Side-chain preferences of a minibinder against 5,6-dimethylbenzimidazole synthase

The target is a bacterial 5,6-dimethylbenzimidazole synthase: MNAYPQTDIDAVYRAIRERRDMRHFKPDPVDPALLQRLLQAAHLAPSVGFMQPWRFIRITDTALRQQLHAEVEVERVATAKALGQREEEFMKLKVEGILDCGEVLVAALMDGRERHVFGRRTLPEMDICSIACAIQNMWLAARAEGIGLGWVSLFDPQRLGALLGLPAEAKAVAILCIGHVEAFYDKPMLEQENWAQRQNLAELVFENGWGAGQAAG

The starting design is a 90-residue minibinder: YDVDNMTLYELVTLFESLKTAEEKQEFADAMKKAVSELKQKIKRAGGASKADRSLLNALQAAVLYMLREMKAAGTGGDYEADLAELFSDN

A model of the two together, with the target as the first chain:
């Protein structure tokens, strides 16, 4: 087995450490060649049964961007009301990136996935895991290239599917905002806004059984 | 109520506080009219100021919320026609 040179190893871990879910963008155009490299990074992801279930819809129409933004805003309000406490704090988490960024993609799961049993018989959710791997590859590549990427999940998938003409069995899972940014956040944004803290990894790793290896006899 | 100074959250909260379907319909109709008038203002000006763009975005999202809530309640008009008009260029 051949390891990469240390500088390449360091670069991979730097991208993992420094990748952020970006929400604040400059309107500058995204280089088409860069976008293609990001899409290629996504397509290199592993997938259950090599299903490659991801489909990307590029949103270039201004009115359609505005409609996507409105769909997200409706869900943002609905989510804030479902939270109860902290409604006003949640409403401070803005989604204008959909309107501001240089490129918007919708990532969707293809139709016909139920025919794919390999690796999914007991774990049907592996199609979602697969597209998440594709998006994470894209995120890492974007961070390495100095381009912001934000994943918006605040929408009703049925409404987004209808809006984009998705087949009945396909499912929108992400609105991806891609664009130039002034700076990347020092910490994950939800951590900076005090919604959650990174947990201690030692408490999340067990040995030989759930909860095992943490309690001393 | 002064829509120019209301956030999306405030508009939705006001809508939800209304007791009758008739009051909700009247408020939704007023907001649909506000969207239409703002679109015309923007068209005549040849573009939107930052303030007008932000207001239009908030009003469109508010009306979308209202149309969905009324449809779920079995009230309101032709949802698909209203939706198409809401995001039309006019």
């Amino acid at each position: 087995m051949n390891a990469y040179p240390q500088t390449d190893i360091d670069a991979v871990y730097r991208a993992i450490r420094e990748r952020r879910d970006m929400r604040h963008f400059k309107p500058d155009p995204v280089d088409p060649a860069l976008l293609q490299r990001l899409l290629q990074a996504a397509h290199l992801a592993p997938s259950v049964g090599f299903m490659q279930p991801w489909r990307f819809i590029r949103i270039t129409d201004t009115a359609l961007r505005q409609q996507l933004h409105a769909e997200v805003e409706v869900e943002r309000v609905a989510t804030a009301k479902a939270l109860g406490q902290r409604e006003e704090e949640f409403m401070k988490l803005k989604v204008e990136g959909i309107l501001d960024c240089g490129e918007v993609l919708v990532a969707a799961l293809m139709d016909g996935r139920e025919r794919h049993v390999f690796g999914r018989r007991t774990l049907p959710e592996m199609d979602i895991c697969s597209i998440a791997c594709a998006i994470q590859n894209m995120w890492l590549a974007a961070r390495a290239e100095g381009i912001g990427l934000g994943w918006v999940s605040l929408f009703d998938p049925q409404r987004l599917g209808a809006l984009l003409g998705l087949p009945a069995e396909a499912k929108a899972v992400a609105i991806l905002c891609i664009g130039h940014v002034e700076a990347f956040y020092d910490k994950p944004m939800l951590e900076q806004e005090n919604w959650a803290q990174r947990q201690n990894l030692a408490e999340l790793v067990f040995e030989n059984g759930w909860g095992a290896g943490q309690a001393a006899g | 109520y002064d829509v120019d100074n209301m956030t999306l959250y405030e508009l939705v909260t006001l809508f939800e506080s209304l007791k009758t379907a008739e009051e909700k319909q009247e408020f939704a109709d007023a907001m649909k009219k506000a969207v239409s008038e703002l679109k015309q203002k923007i068209k005549r000006a040849g573009g939107a100021s930052k303030a007008d763009r932000s207001l239009l975005n908030a009003l469109q999202a508010a009306v979308l919320y209202m149309l969905r809530e009324m449809k779920a309640a079995g009230t309101g008009g032709d949802y698909e026609a209203d939706l198409a008009e809401l995001f039309s260029d006019n």

The site is a helical surface on which the target's nonpolar Ala70, Val74, Val77 and Met91 lie among its charged Glu71, Glu73, Lys81, Glu87 and Arg159. Binder helix 1 lies against target Val77 and Lys81, helix 3 covers Ala70 and Val74, and helix 4 reaches Gln67. All structures and outcomes here come from prediction, and real binding may differ.

Each candidate is made from the best design so far, the incumbent. Swapped residues always belong to the binder, and the partners they touch to the target.

1. Helix 1 receives tyrosine 9 to glutamine and valine 12 to leucine. Tyr9 touches Lys81 and Met91 and hydrogen-bonds to Glu87, while Val12 rests on Val77. Binding computed for this pair is essentially unaltered, and the incumbent stays. Gln9 keeps the Glu87 bond, and both new residues meet Val77. Binder Thr13 loses its hydrogen bond to Lys81 and some other packing lapses, at no evident net cost.

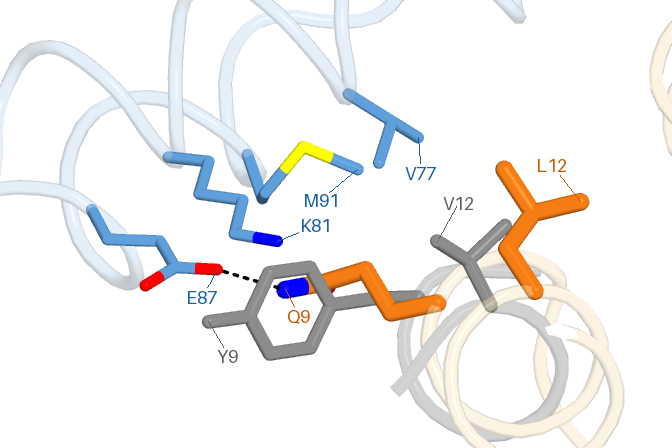
Tyrosine 9 to glutamine and valine 12 to leucine, with old side chains gray, new ones orange, and target Val77, Lys81, Glu87 and Met91 blue. These views use one predicted model apiece and draw its polar contacts as dashes; the text goes by what most predictions agree on, which may be fewer bonds.

2. Glutamate 16 to arginine, in helix 1, accompanies phenylalanine 87 to serine, in helix 4. Glu16 forms a salt bridge with Lys81, and Phe87 covers Gln67 and Ala70. With these swaps on the binder, predicted affinity falls far below the incumbent's. The candidate cannot be placed reliably on the target, so charge repulsion at Lys81 and lost aromatic packing are only plausible causes.

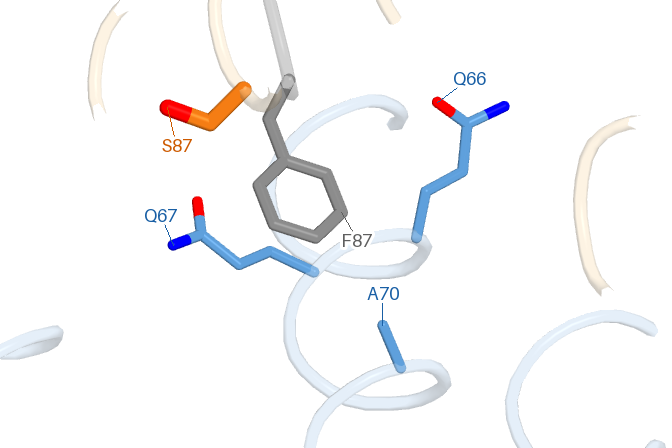
Phenylalanine 87 to serine, superimposed on the earlier design's pose, near target Gln66, Gln67 and Ala70.

3. This candidate combines tyrosine 9 to isoleucine with alanine 61 to threonine. Tyr9 spans Lys81, Glu87 and Met91, and Ala61, in helix 3, sits against Ala70 and Glu73. Set against the incumbent, its modelled binding is inferior. Its position on the target is uncertain. Both new residues branch near the backbone, which helices tend to disfavor, but neither can be singled out.

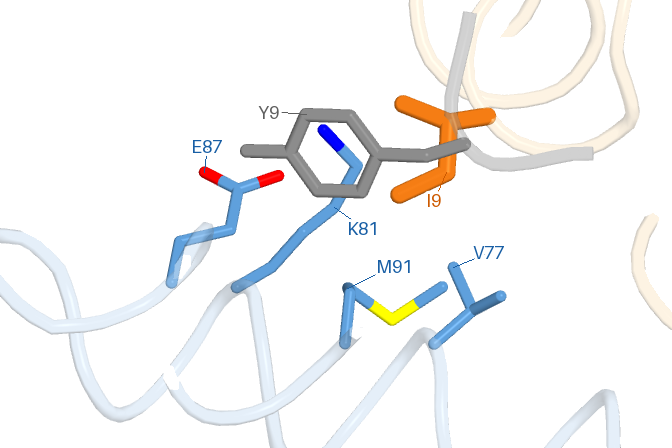
Tyrosine 9 to isoleucine, with target Val77, Lys81, Glu87 and Met91.

4. The swaps are arginine 68 to glutamine, in helix 3, and aspartate 89 to glutamine, in the terminal loop. Arg68 pairs with Glu71 but lies against the similarly charged Arg159, and Asp89 has no steady partner. Within the binder, the change greatly increases expected affinity, and both swaps are carried forward. Gln68 hydrogen-bonds to Glu71 and Arg159, while Gln89 touches Thr62 and Ala63 and hydrogen-bonds to Gln66. Relief of repulsion and the new loop contacts may both contribute.

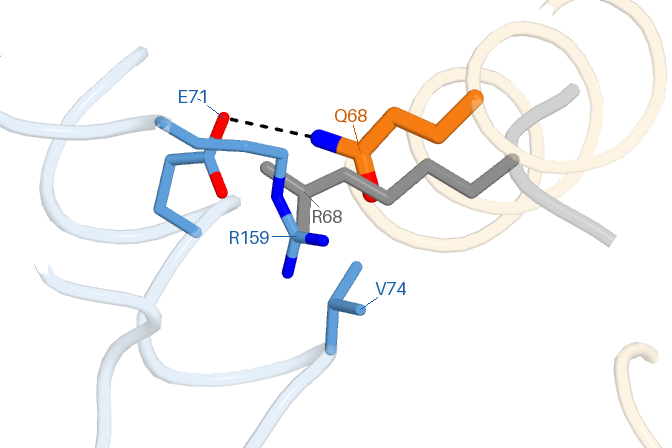
Arginine 68 to glutamine, with target Glu71, Val74 and Arg159.

5. Helix 3 takes alanine 61 to isoleucine and leucine 64 to tryptophan. Ala61 meets Ala70 and Glu73, and Leu64 lies over Ala70, Glu71 and Val74. Under these swaps, predicted affinity moves sharply downward. Ile61 keeps the same partners, Trp64 reaches Gln67 and Leu163 and hydrogen-bonds to Glu71, and binder Glu69 pairs with Arg159. However, position 64 leaves Val74 and binder Gln68 loses its hydrogen bonds, suggesting that the added bulk disturbs a close fit.

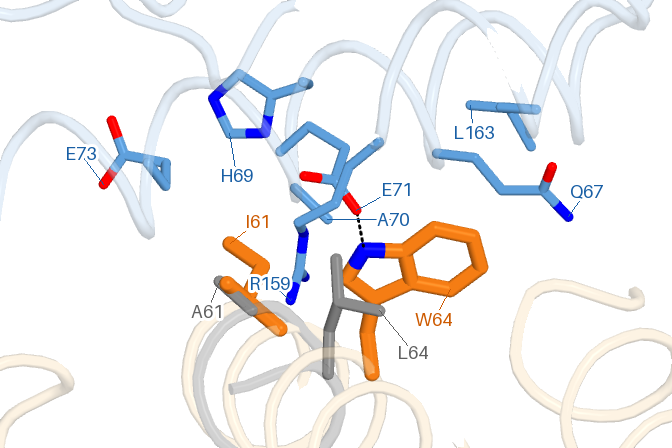
Alanine 61 to isoleucine and leucine 64 to tryptophan, around target Gln67, Ala70, Glu71, Glu73 and Leu163.

6. Valine 12 to glutamine is paired with glutamine 68 to aspartate. Val12 touches Val77, and Gln68 links Glu71 and Arg159. Computed binding is much weaker. Gln12 still meets Val77, while Asp68 forms a salt bridge with Arg159 but brings its negative charge close to Glu71. That repulsion, or a polar amide on a nonpolar patch, could account for the loss.

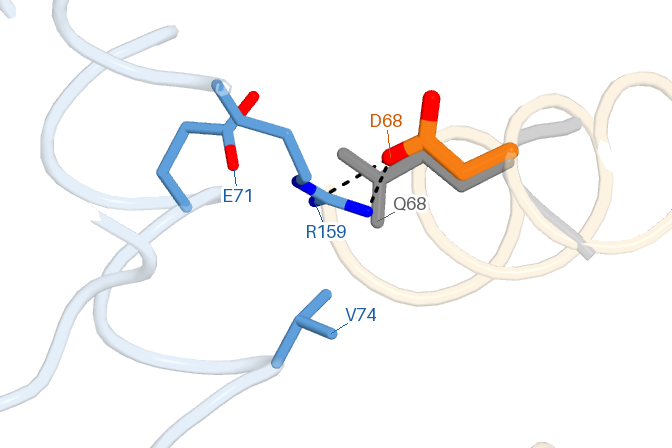
Glutamine 68 to aspartate, beside target Glu71, Val74 and Arg159.

7. Neighbors in helix 3 change, tyrosine 65 to histidine and methionine 66 to alanine. Tyr65 leans on Val74, whereas Met66 makes no lasting contact. With this variant, predicted affinity rises relative to the incumbent, and both swaps are retained. His65 still leans on Val74 and Ala66 gains no partner, so the contacts do not explain the gain.

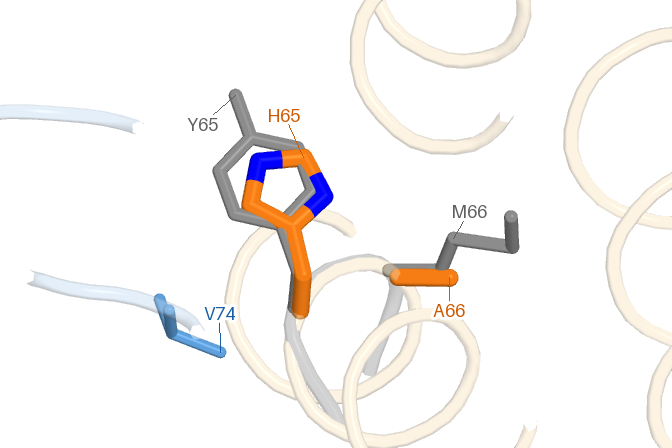
Tyrosine 65 to histidine and methionine 66 to alanine, with target Val74.

8. Glutamine 68 to arginine comes with glutamine 89 to valine. In the incumbent, Gln68 bonds to Glu71 and touches Arg159, and Gln89 engages Thr62, Ala63 and Gln66. Compared with that design, the candidate's modelled binding is far inferior. Arg68 regains the Glu71 salt bridge along with its closeness to Arg159, and Val89 has no steady partner. Renewed repulsion and a detached loop are the likely causes, in unknown proportion.

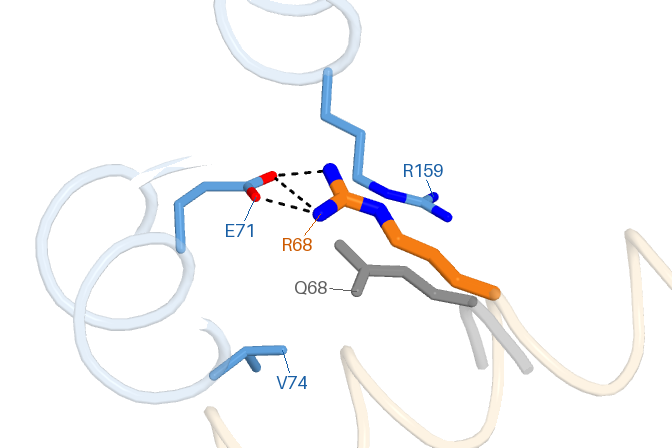
Glutamine 68 to arginine, near target Glu71, Val74 and Arg159.

9. Leucine 8 to alanine, in helix 1, joins phenylalanine 87 to arginine. Leu8 rests on Glu73 and Val77, and Phe87 on Gln66, Gln67 and Ala70. The change greatly decreases the binder's expected affinity. Ala8 retains only Glu73 and Arg87 only Gln67, while binder Gln89 loses Thr62 and its bond to Gln66. Removing nonpolar surface from both helices probably loosens the interface.

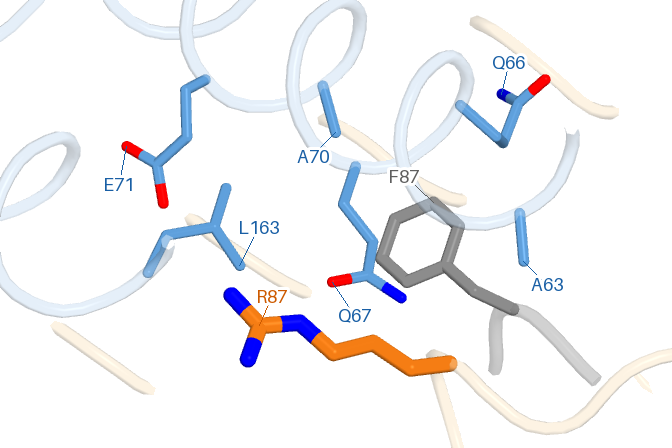
Phenylalanine 87 to arginine, among target residues including Gln66, Gln67 and Ala70.

10. Helix 1 receives tyrosine 9 to phenylalanine and threonine 13 to tyrosine. Tyr9 touches Val77, Lys81 and Met91 and hydrogen-bonds to Glu87, while Thr13 hydrogen-bonds to Lys81. Under this pair, predicted affinity moves downward. Phe9 preserves the packing but lacks the hydroxyl that bonds to Glu87, and Tyr13 finds no stable contact. The loss may arise at position 13 or from the two swaps together.

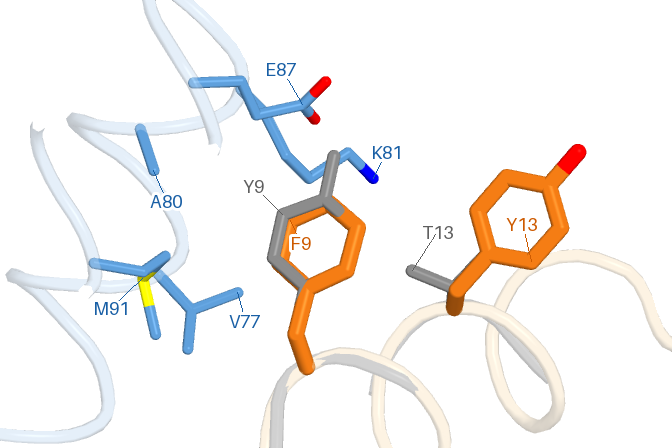
Tyrosine 9 to phenylalanine and threonine 13 to tyrosine, with target Val77, Lys81, Glu87 and Met91.

11. The swaps are tyrosine 9 to leucine and, in helix 4, leucine 83 to valine. Tyr9 bonds to Glu87 amid Val77, Lys81 and Met91, and Leu83 touches Gln67. Binding is computed to be about the same, so the incumbent stands. Leu9 lies against Lys81, Glu87 and Met91, and Val83 only grazes Gln67. The Glu87 hydrogen bond thus appears dispensable when suitable packing remains.

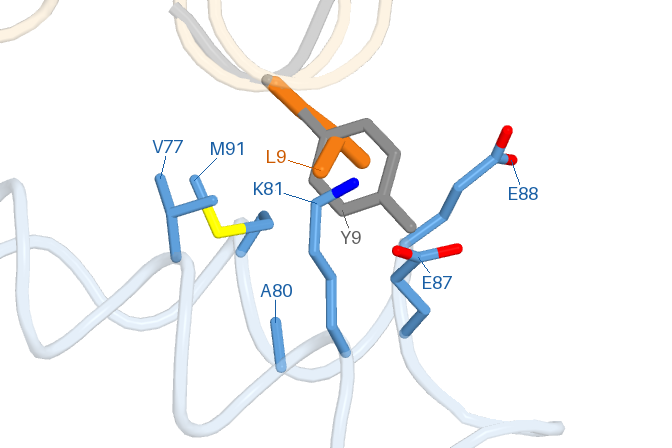
Tyrosine 9 to leucine, near target Val77, Lys81, Glu87 and Met91.

12. Alanine 61 to isoleucine is combined with phenylalanine 87 to tryptophan. Both original residues touch Ala70, with Ala61 also meeting Glu73, and Phe87 meeting Gln66 and Gln67. With these swaps on the binder, modelled affinity drops far below the incumbent's. The new residues keep those partners, but binder Asn57 leaves His69, and binder Gln89 loses Thr62 and its Gln66 bond. Larger side chains around target Ala70 may prop the surfaces apart.

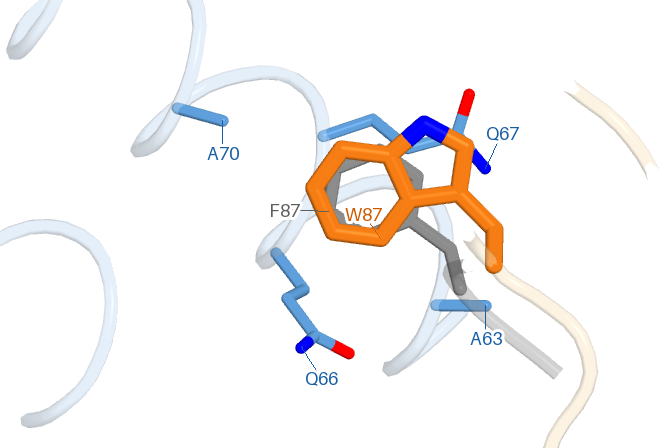
Phenylalanine 87 to tryptophan, with target Ala63, Gln66, Gln67 and Ala70.

13. Leucine 8 to isoleucine accompanies asparagine 57 to tyrosine, in helix 3. Leu8 contacts Glu73 and Val77, and Asn57 contacts His69. Set against the incumbent, the candidate is practically indistinguishable in predicted binding and is not kept. Ile8 holds only Val77, while Tyr57 touches both His69 and Leu99. Each swap may be neutral, or a loss may offset a gain.

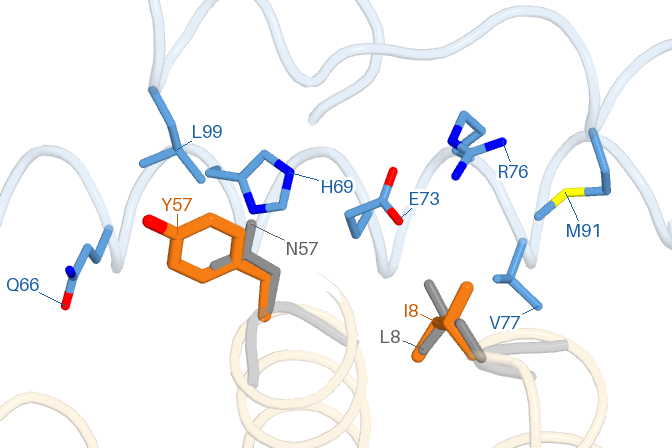
Leucine 8 to isoleucine and asparagine 57 to tyrosine, with target His69, Glu73, Val77 and Leu99.

14. Helix 3 takes asparagine 57 to tryptophan and histidine 65 to methionine. Asn57 sits against His69, and His65 against Val74. Within the binder, the change decreases expected affinity. Trp57 spreads across His69, Glu96 and Leu99, and Met65 stays on Val74. No partner is lost, so the contacts leave the decline unexplained.

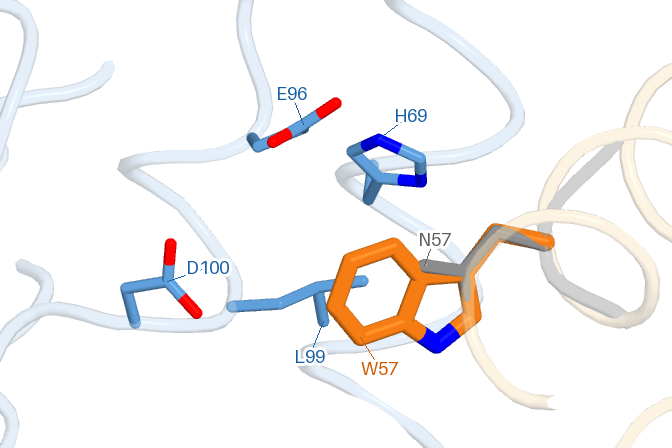
Asparagine 57 to tryptophan, with target His69, Glu96, Leu99 and Asp100.

15. Valine 12 to leucine is paired with threonine 13 to glutamine. Val12 rests on Val77, and Thr13 hydrogen-bonds to Lys81. Under these swaps, computed affinity moves steeply downward. Leu12 keeps Val77, Gln13 scarcely reaches Lys81, and binder Tyr9 and Ala61 lose Met91 and Glu73, respectively. Because candidate 1 tolerates Leu12, suspicion falls on Gln13 or the combination. That candidate also tolerates losing the Lys81 hydrogen bond, so the bond alone is an unlikely explanation.

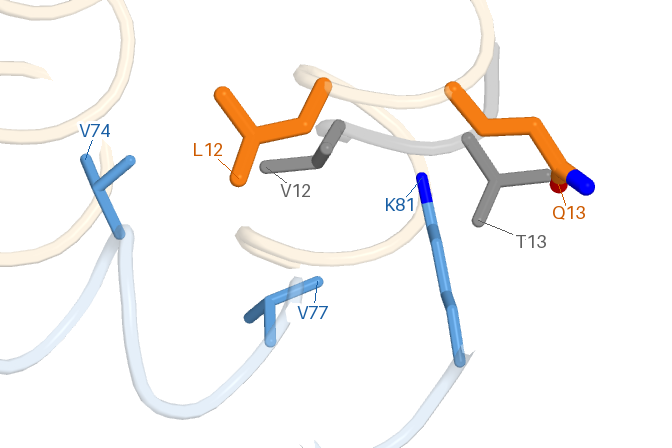
Valine 12 to leucine and threonine 13 to glutamine, with target Val74, Val77 and Lys81.

16. Leucine 64 to aspartate comes with glutamine 89 to arginine. Leu64 covers Ala70, Glu71 and Val74, and Gln89 touches Thr62 and Ala63 and bonds to Gln66. Binding computed for the pair is much weaker. No dependable arrangement of the complex emerges. A carboxylate on a nonpolar patch beside target Glu71 is probably costly, and arginine may fail to reproduce the loop's contacts.

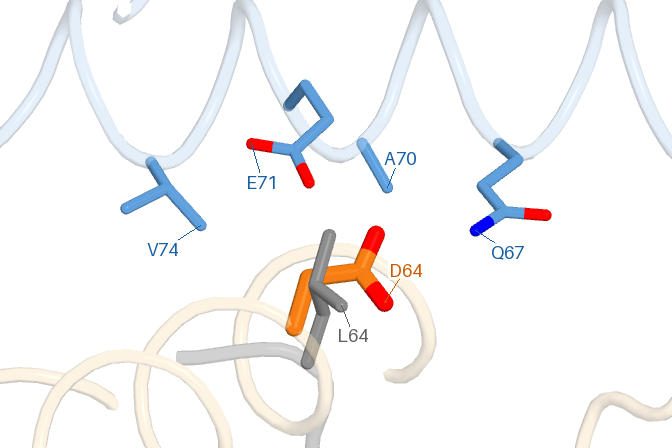
Leucine 64 to aspartate, superimposed on the earlier design's pose, near target Gln67, Ala70, Glu71 and Val74.

The best design overall is candidate 7, which is predicted to bind far more tightly than the start. It carries tyrosine 65 to histidine, methionine 66 to alanine, arginine 68 to glutamine and aspartate 89 to glutamine.

Its sequence is: YDVDNMTLYELVTLFESLKTAEEKQEFADAMKKAVSELKQKIKRAGGASKADRSLLNALQAAVLHALQEMKAAGTGGDYEADLAELFSQN

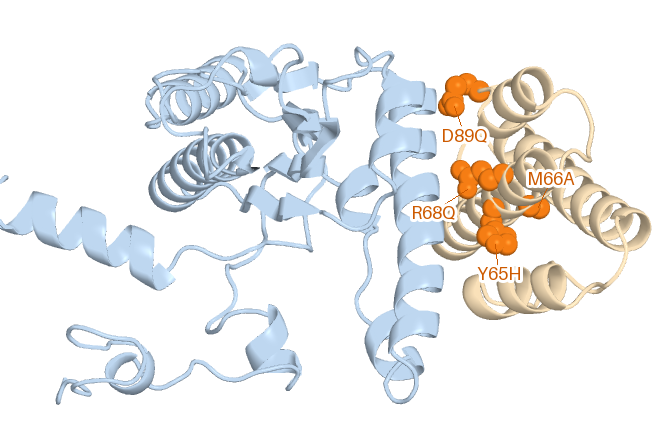
The whole final complex, with the target pale blue, the binder pale orange, and side chains that differ from the start as orange spheres.

Since every candidate carries two swaps, preferences at single positions remain inferences. The predictions favor a closely fitted nonpolar center, with binder Leu8 and Val12 on target Val77, and a small Ala61, an aliphatic Leu64 and an aromatic Phe87 around target Ala70. Beside this center they favor neutral amides, with binder Gln68 next to the target's oppositely charged Glu71 and Arg159, and binder Gln89 bonding to Gln66. They also favor binder His65 together with Ala66, and keeping binder Thr13 and Glu16 near Lys81. Binder position 9 is more permissive, accepting glutamine or leucine in the pairs examined.

The same predictions argue against either charge at binder position 68, added bulk at 61, tryptophan or aspartate at 64, longer side chains at 13, and serine, arginine or tryptophan at 87. As modelled, this target favors side chains that match its shape and charge while leaving neighboring contacts intact.